# Designing an antibody against SdhE

The target is the FAD assembly factor SdhE from Gammaproteobacteria.

Target sequence: MSRLRWRCRRGMRELDLLLEHFLAGGYGALDDAGRKRFEELLGEQDDILFGWFYQGEMPADAEMARLVEQIRNDFGLSR

Starting antibody Fv, numbered sequentially along each chain: VH: EVQLQQSGPVLVKPGASVKISCKASGYDVTDDYMHWVRQSNGKSLEWIGRINFYDGKTSYKHNFKDKASLTVDKSSSTAYMELHSLTSEDSAVYYCARHYGDYWGQGTTLTVSS VL: QAVVTQESALTTSPGETVTLTCRSSTGAITEGHFANWVQEKPDHLFTGLIAGTRIRFPGVPARFSGSLIGDKAALTITGAQTEDEAIYFCALSHGYKDVFGGGTKLTVL

Predicted structure:
């Protein structure tokens, strides 16, 4: 949890708040595969994540795309 | 209670350097960012840069890259901004602020006068 | 370089609803611009009100709300009070960096 919180703090407020919100909320409901996928997501570059969360870009992997949508919905971003 | 306490006002001559401190209390600064902003002529705000308390990584507005140097001392929960090669145009009130901007320091007035 | 523009001054009366706006020279403001609203009261007292377009900080009165209206970010004060007389700044994030607007001086008569 401490290392995971640190990885969510990227220095871009728009990513930081969204990821922290998910970590405090929907993260707890993820199974082991989902939690591993979230760690993979945190390995992406900030501009890639910004594109996924805010610019309508989609991950190539369908399960990653589902996770991205779950994080967006948890934060309350509109479609 | 969150508090950001800044060092006192500074009067210096052109060409000098100065170091302003911002001591955070009432929360855990680990993994957090501190931002620095200045206010010139009582109205205009300019973002200067930000620094991570954990690893000391910085980001600066382009025009401040050679003007400001940000550091932290995580054992004392204190952020520092050193300003270099001061001119009268650097006279302003300088603020530290938490990452999301909810709490600000009280400001440090810098006067650069010949 | 993004330029963030706000009304220079607005006047309202106690009990009225007033909306302050924030516009970017680079285009429409979106959720990704992470619009923040900060209040400055006399003697350089800065207090954050809103982060991320609409998220009110703990302790901020419910009469303050943030939104997007058309291409702009907006701060709405529903039922303005005399203590709301202040200067209000918006800030937009641009990568790891912030750009502030010029501030709106709100007078409550």
């Amino acid at each position: 949890m401490s290392r995971l919180r640190w990885r969510c703090r990227r220095g871009m407020r728009e990513l930081d708040l969204l990821l922290e919100h998910f970590l405090a909320g929907g993260y707890g409901a993820l199974d082991d595969a989902g939690r591993k996928r979230f760690e993979e997501l945190l390995g992406e570059q900030d501009d890639i994540l910004f594109g996924w969360f805010y610019q309508g870009e989609m991950p190539a992997d369908a399960e990653m795309a589902r996770l991205v949508e779950q994080i967006r919905n948890d934060f309350g971003l509109s479609r | 209670e969150v508090q950001l306490q800044q060092s006192g006002p500074v009067l210096v001559k052109p060409g000098a350097s100065v170091k302003i401190s911002c001591k955070a209390s009432g929360y855990d600064v680990t993994d957090d960012y501190m931002h620095w902003v200045r206010q010139s002529n009582g109205k205009s705000l300019e973002w200067i840069g930000r620094i991570n308390f954990y690893d000391g990584k910085t980001s600066y507005k382009h025009n401040f890259k050679d003007k400001a140097s940000l550091t932290v001392d995580k054992s004392s929960s204190t952020a520092y901004m050193e300003l270099h090669s001061l001119t009268s145009e650097d006279s302003a009130v300088y603020y530290c602020a938490r990452h999301y901007g909810d709490y600000w320091g009280q400001g440090t007035t810098l006067t650069v006068s010949s | 370089q993004a330029v963030v523009t706000q009304e220079s001054a607005l006047t309202t009366s106690p009990g009225e609803t007033v909306t302050l706006t924030c516009r970017s020279s680079t285009g429409a403001i979106t959720e990704g611009h992470f619009a923040n609203w900060v209040q400055e009261k006399p003697d350089h007292l800065f207090t954050g009100l809103i982060a991320g377009t609409r998220i009110r900080f703990p302790g901020v009165p419910a009469r303050f709300s943030g939104s997007l209206i058309g291409d702009k970010a907006a701060l709405t004060i529903t039922g303005a009070q005399t203590e709301d007389e202040a200067i209000y700044f918006c800030a937009l994030s641009h990568g790891y960096k912030d750009v502030f607007g010029g501030g709106t001086k709100l007078t409550v008569l």

No structure or outcome here is measured: the complexes are computed, and each effect comes from comparing their predicted interfaces.

## The heavy-chain loops and the target's N-terminal end

Problem: Could heavy Asp31→Val boost the antibody's affinity for SdhE?

Solution: No, predicted binding stays level. In CDR-H1, the aspartate rests against target Trp6, while valine only grazes target Arg5 and Arg9. Neither the negative charge nor that contact seems essential, and the starting design stays.

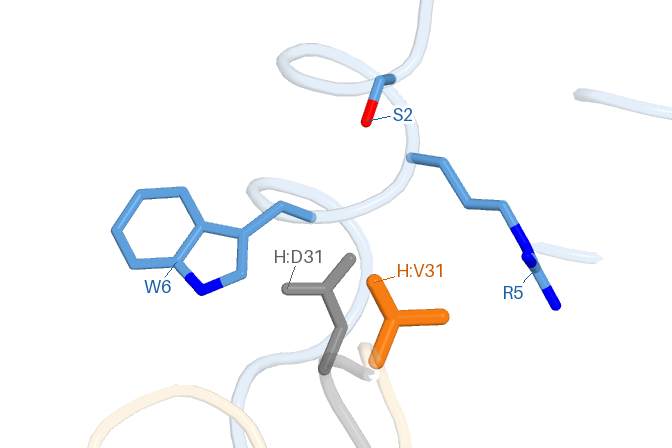
Heavy Asp31→Val near target Ser2, Arg5 and Trp6, with the old side chain gray, the new one orange and target residues blue. Here and below, any dashes link polar atoms that lie close in one sampled model; the text counts only contacts that most of the models share.

Problem: True or false: heavy His99→Trp with light Phe34→Lys would cost the antibody some binding.

Solution: True, predicted binding falls sharply, and we drop the pair. Heavy His99, in CDR-H3, hydrogen-bonds to target Asp16 and, through its backbone, to Arg13. Light Phe34, in CDR-L1, lies against target Arg13, Glu14 and Leu17. The variant cannot be placed reliably, so its contacts are unknown. Tryptophan may be too bulky, or lysine unwelcome beside an arginine.

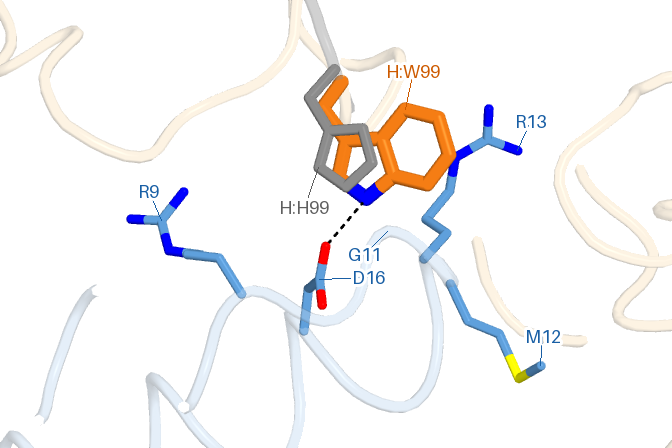
Heavy His99→Trp near target Gly11, Arg13 and Asp16.

Problem: Suppose you could order heavy Asp31→Tyr with heavy Tyr33→Ile. Would it bind better or worse than the best design so far?

Solution: Better, by prediction, and both substitutions carry forward. Heavy Tyr31 extends the Trp6 contact to target Ser2 and Arg5, and makes hydrogen bonds with Ser2 and Arg9. Heavy Ile33 keeps only target Arg9, giving up the tyrosine's contacts with Arg10 and Gly11, and heavy Asp32 loses its salt bridge to Arg9. Wider coverage of the helix may outweigh these losses, but this step cannot separate the two substitutions.

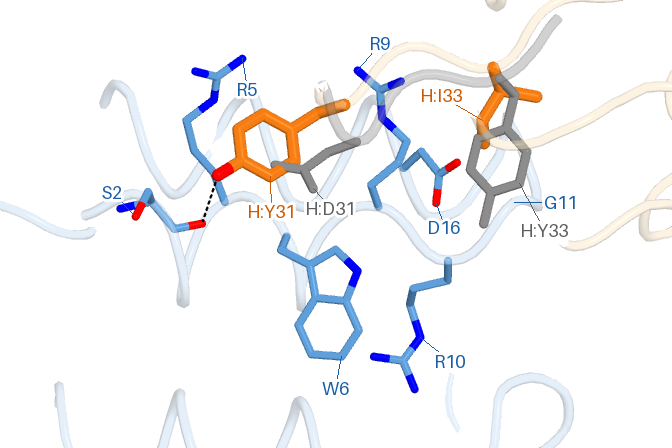
Heavy Asp31→Tyr and Tyr33→Ile near target Ser2, Arg5, Trp6, Arg9 and Gly11.

## Around target Gly11 to Glu14

Problem: If we swap in heavy Arg50→Tyr and light Phe34→Ile, does the antibody hold on any differently?

Solution: Yes, its modelled hold weakens, so neither is kept. In CDR-H2, tyrosine meets target Gly11 just as arginine does. Light Ile34 retains target Arg13 and Glu14 but falls short of Leu17, and heavy Tyr100 loses its packing against Arg13. Losing the broad phenyl ring is a plausible cause, though the new tyrosine could contribute.

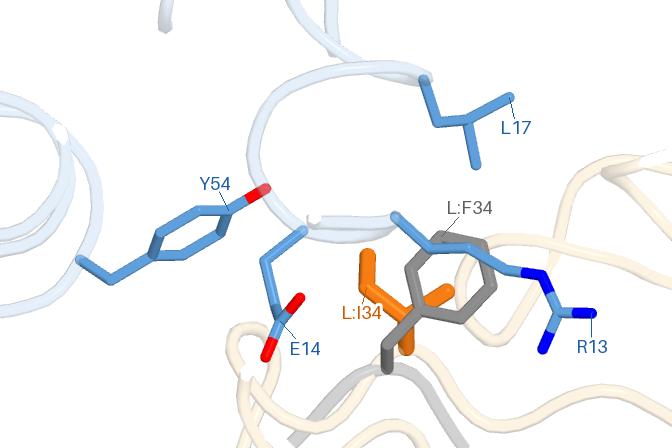
Light Phe34→Ile near target Arg13, Glu14 and Leu17.

Problem: Can you tell whether light Gly95→Phe damages the interface?

Solution: It is predicted to benefit binding, and it joins the best design so far. The CDR-L3 glycine only skims target Met12 and Glu14. Phenylalanine settles against target Met12, Asp47 and Phe50, and its backbone hydrogen-bonds to Glu14. Heavy Asp32 also regains its salt bridge to target Arg9. The ring probably fills vacant space, burying greasy methionine and phenylalanine surfaces.

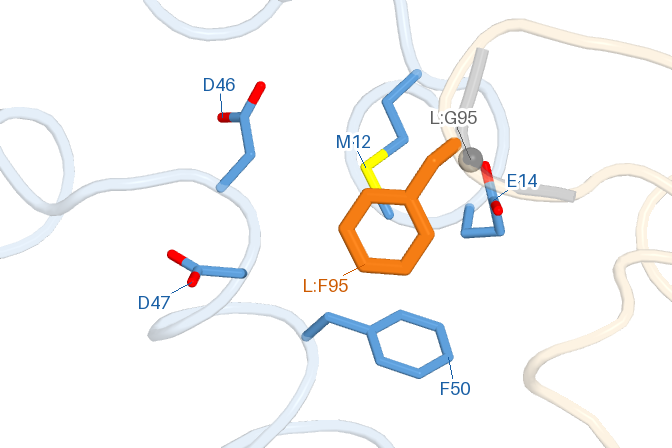
Light Gly95→Phe near target Met12, Glu14, Asp47 and Phe50.

Problem: Could heavy Arg50→His strengthen binding?

Solution: Yes, predicted binding improves, and we keep it. Both side chains lie against target Gly11, so the local contact explains little. Nearby, heavy Asp55 gains a hydrogen bond to target Trp6. A compact, mostly neutral histidine may suit this arginine-rich stretch better than another long, positive side chain.

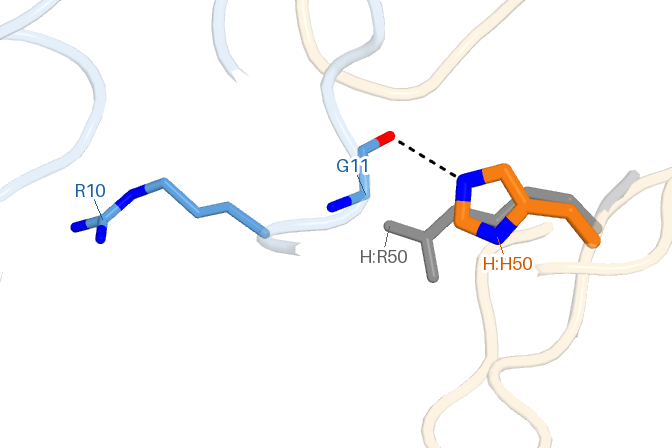
Heavy Arg50→His beside target Arg10 and Gly11.

Problem: True or false: combining heavy His99→Asn, light Gly32→Ser and light Phe95→Gly would cost some binding.

Solution: True, the computed loss is large, and all three are discarded. Heavy Asn99 preserves histidine's hydrogen bonds but not its packing on target Arg9, Gly11 and Arg13. Light Ser32 sits closer against target Phe50 and Tyr54 than glycine does, while light Gly95 vacates the patch by Met12 and Phe50. Light Ser93 also loses a hydrogen bond to target Arg13. Undoing the helpful phenylalanine probably explains part of the drop.

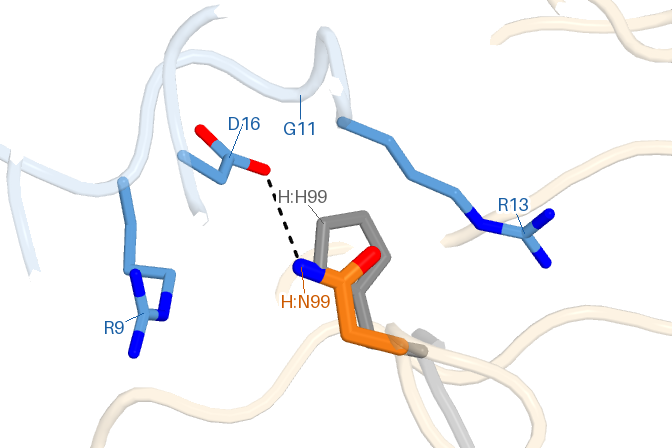
Heavy His99→Asn near target Arg9, Gly11, Arg13 and Asp16.

## Target Trp6, Arg9 and Arg13

Problem: Weighing an order for heavy Tyr31→Val, should you expect better or worse binding than from the best design so far?

Solution: Neither; the prediction is about the same, and tyrosine stays. Valine gives up target Ser2 and Trp6 but keeps Arg5 and the backbone hydrogen bond to Arg9. Neighbors may compensate: heavy Asp28 forms a salt bridge with target Arg5, and heavy Asp55 leans on Trp6.

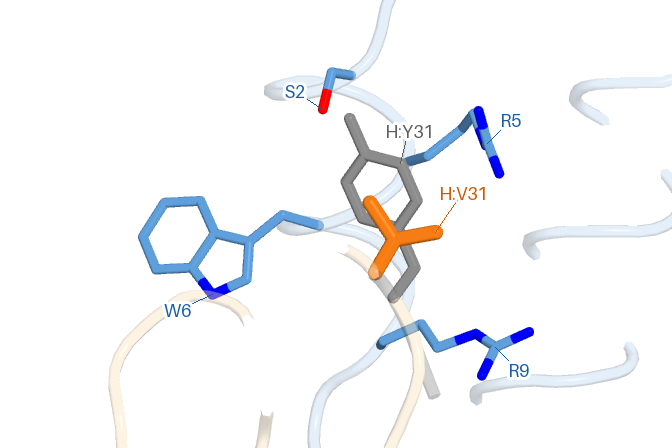
Heavy Tyr31→Val near target Ser2, Arg5, Trp6 and Arg9.

Problem: With heavy Ile33→Tyr, heavy Tyr54→Phe and light Phe34→Ile swapped in, does the hold change?

Solution: Yes, the predicted hold loosens, and we leave the trio behind. Heavy Tyr33 turns glancing contacts into packing on target Arg9, Arg10 and Gly11, with hydrogen bonds to the latter two. Heavy Phe54 still meets target Trp6, but light Ile34 loses Arg13 and Leu17, keeping only Glu14. Heavy Tyr31 and Asp55 each lose a hydrogen bond. Light Ile34 is again a suspect, though unproven.

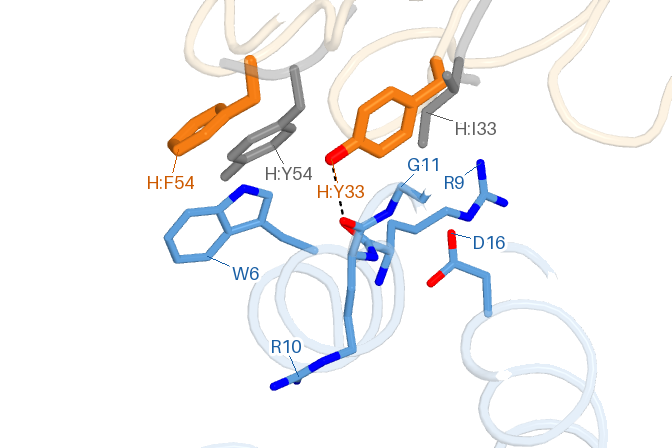
Heavy Ile33→Tyr and Tyr54→Phe near target Trp6, Arg9, Arg10 and Gly11.

Problem: Does light Ser93→Ile harm the interface?

Solution: Yes, predicted binding suffers badly, so serine stays. This CDR-L3 serine hydrogen-bonds to target Arg13, whereas isoleucine can only press against Arg13 and Glu14. Heavy His35 and His99 lose their hydrogen bonds to that arginine too, and heavy Asp55 loses its bond to target Trp6. A branched, nonpolar side chain appears to disturb the whole polar cradle around Arg13.

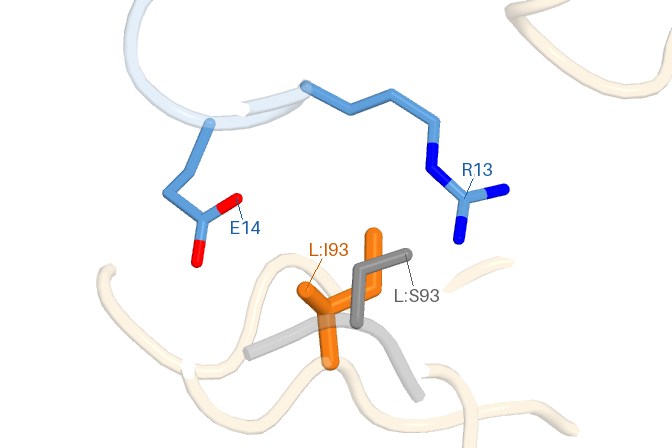
Light Ser93→Ile beside target Arg13 and Glu14.

Problem: Could heavy Tyr31→Ser, heavy Asn52→Tyr and light Gly32→Leu together raise affinity?

Solution: No, predicted affinity drops steeply, and none is kept. Heavy Ser31 retains target Trp6 and Arg9 but loses Ser2 and Arg5. Heavy Tyr52 packs on target Arg9, which asparagine only brushes, and hydrogen-bonds to the Arg10 and Gly11 backbone. Light Leu32 meets target Phe50 and Tyr54 more fully, but light Glu31 loses target Tyr54 and Leu77, and heavy Asp55 loses its bond to Trp6. The larger residues may gain contacts by displacing their neighbors.

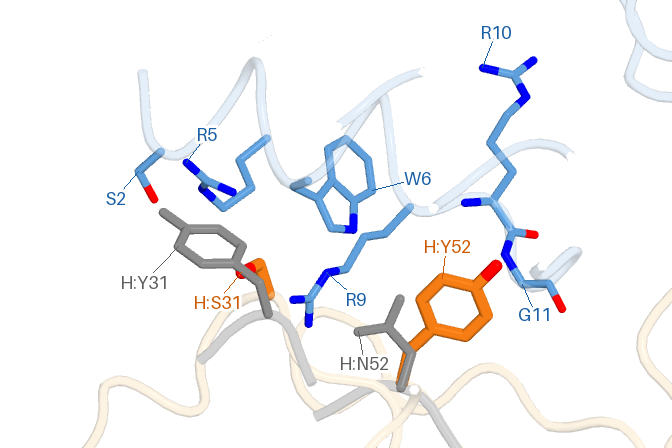
Heavy Tyr31→Ser and Asn52→Tyr near target Arg5, Trp6, Arg9, Arg10 and Gly11.

Problem: True or false: heavy Tyr31→Ala with heavy Tyr54→Phe would cost some binding.

Solution: False; modelled binding is retained, and the best design so far is unchanged. Alanine sheds the packing on target Ser2, Arg5 and Trp6 but keeps the backbone bond to Arg9. Phenylalanine covers target Trp6 as tyrosine does. Both the ring at heavy 31 and the hydroxyl at heavy 54 look dispensable.

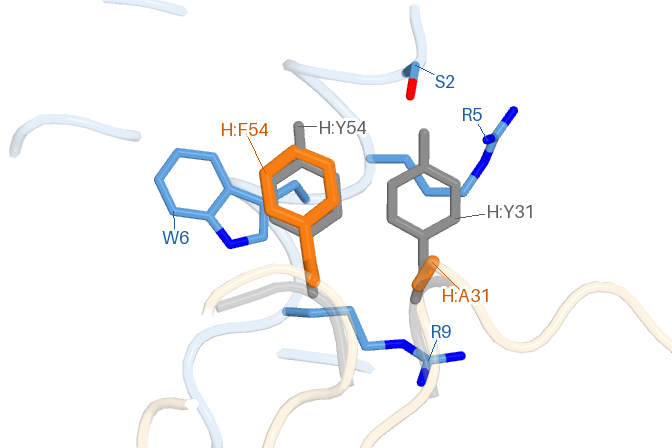
Heavy Tyr31→Ala and Tyr54→Phe near target Ser2, Arg5, Trp6 and Arg9.

## The light chain's edge and CDR-H3

Problem: If you ordered light Glu31→Leu, would it bind better or worse than the best design so far?

Solution: Neither, as predicted binding is about equal, so glutamate stays. The CDR-L1 glutamate touches target Tyr54 and Leu77, and leucine only Leu77. A better hydrophobic match may offset the lost contact.

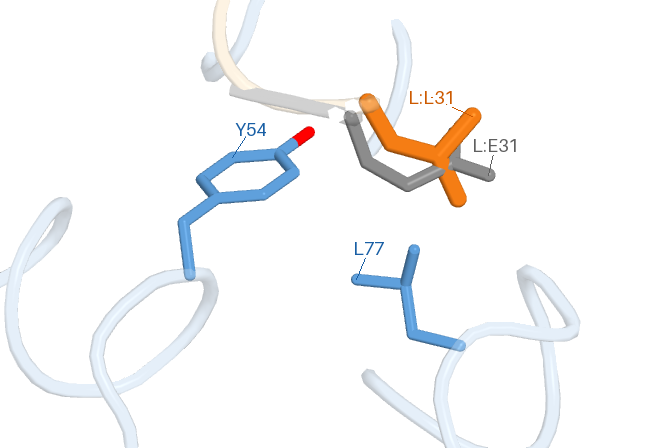
Light Glu31→Leu near target Tyr54 and Leu77.

Problem: If we swap in heavy Tyr31→Val, heavy Tyr100→Lys and light Glu31→Phe, is the hold any different?

Solution: Yes, it is predicted to tighten, and all three carry forward. Heavy Val31 keeps target Ser2 and Arg5. Heavy Lys100 only grazes target Arg13 and Leu17, surrendering tyrosine's packing and its hydrogen bonds to Leu17 and Glu20. Light Phe31 covers both target Tyr54 and Leu77. Elsewhere, light Phe34 reaches target Phe75 and heavy Asn52 bonds to the Arg9 backbone, though light Ser93 loses its bond to Arg13. Valine alone was neutral earlier, which points toward the phenylalanine, the lysine or the combination.

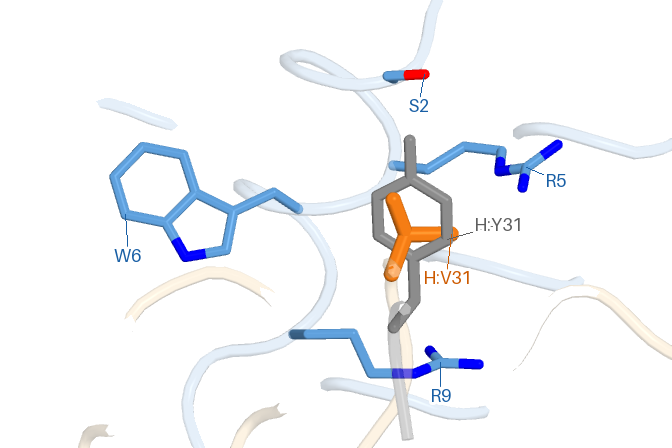
Heavy Tyr31→Val near target Ser2, Arg5, Trp6 and Arg9.

Problem: Would light Ile55→Tyr damage the interface?

Solution: No, predicted binding holds, but without a gain we keep isoleucine. In CDR-L2, tyrosine retains target Phe75 and adds His21. Light Phe34 picks up target Leu18 and light Arg54 bonds to the Ser78 backbone, while heavy His99 and light Asp98 lose packing on target Arg9 and Arg13, respectively. These shifts may cancel.

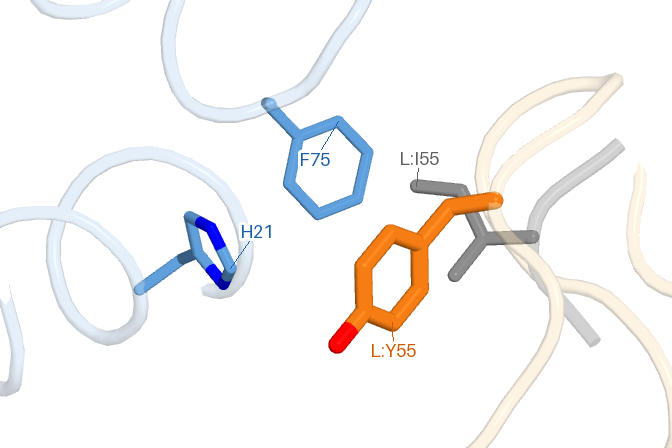
Light Ile55→Tyr near target His21 and Phe75.

Problem: Could heavy Gly101→Ser boost affinity?

Solution: No, computed affinity stays level, and glycine remains. Serine turns a faint CDR-H3 contact with target Arg13 into a hydrogen bond, and heavy Lys100 settles against target Leu17. That arginine already has several partners, so another may add little.

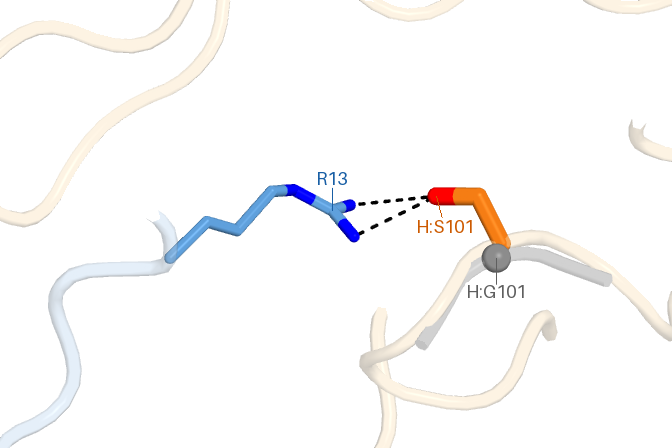
Heavy Gly101→Ser beside target Arg13.

## The whole interface

The best design overall comes from the fourteenth step. It carries heavy Val31, Ile33, His50 and Lys100 with light Phe31 and Phe95. Its interface is modelled with confidence, and its predicted binding is far better than the starting design's.

Final sequence: VH: EVQLQQSGPVLVKPGASVKISCKASGYDVTVDIMHWVRQSNGKSLEWIGHINFYDGKTSYKHNFKDKASLTVDKSSSTAYMELHSLTSEDSAVYYCARHKGDYWGQGTTLTVSS VL: QAVVTQESALTTSPGETVTLTCRSSTGAITFGHFANWVQEKPDHLFTGLIAGTRIRFPGVPARFSGSLIGDKAALTITGAQTEDEAIYFCALSHFYKDVFGGGTKLTVL

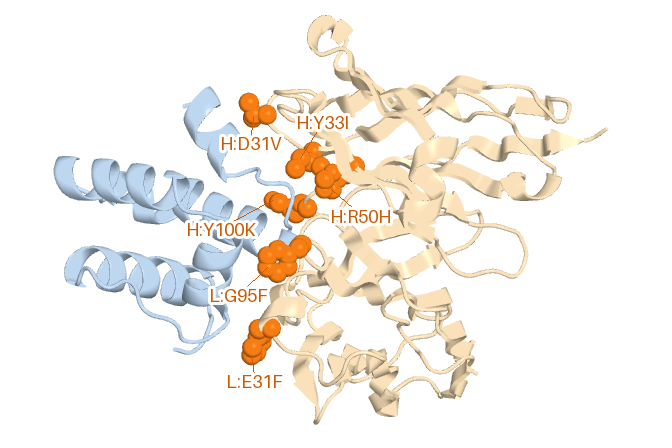
The final complex, with the target pale blue, the antibody pale orange and side chains that differ from the start as orange spheres.

The predictions favor a snug, partly polar setting for target Arg13 and its neighbors. Light Asp98 supplies a salt bridge, heavy His99 hydrogen-bonds to Arg13 and Asp16, and light 93 does better with small, polar serine than with isoleucine.

They also favor aromatic rings on the target's hydrophobic surfaces. Light Phe95 against Met12 and Phe50 is the clearest case, beside light Tyr96 and its hydrogen bond to target Asp46. Light Phe34 on target Leu17 and Phe75, and light Phe31 on target Tyr54 and Leu77, fit the theme, though neither is tested alone.

Along the target's N-terminal stretch, the modelled interface pairs heavy Asp28 and Asp32 with Arg5 and Arg9, and a ring at heavy 54 with Trp6. Histidine is preferred to arginine at heavy 50, beside target Gly11. Heavy 31 and light 55 are forgiving.

The predictions argue against isoleucine at light 93. They also advise caution in replacing heavy His99 or light Phe34, or enlarging light Gly32 or heavy Asn52, though that evidence comes only from combined substitutions. Extra contacts alone are no reason to expect tighter binding.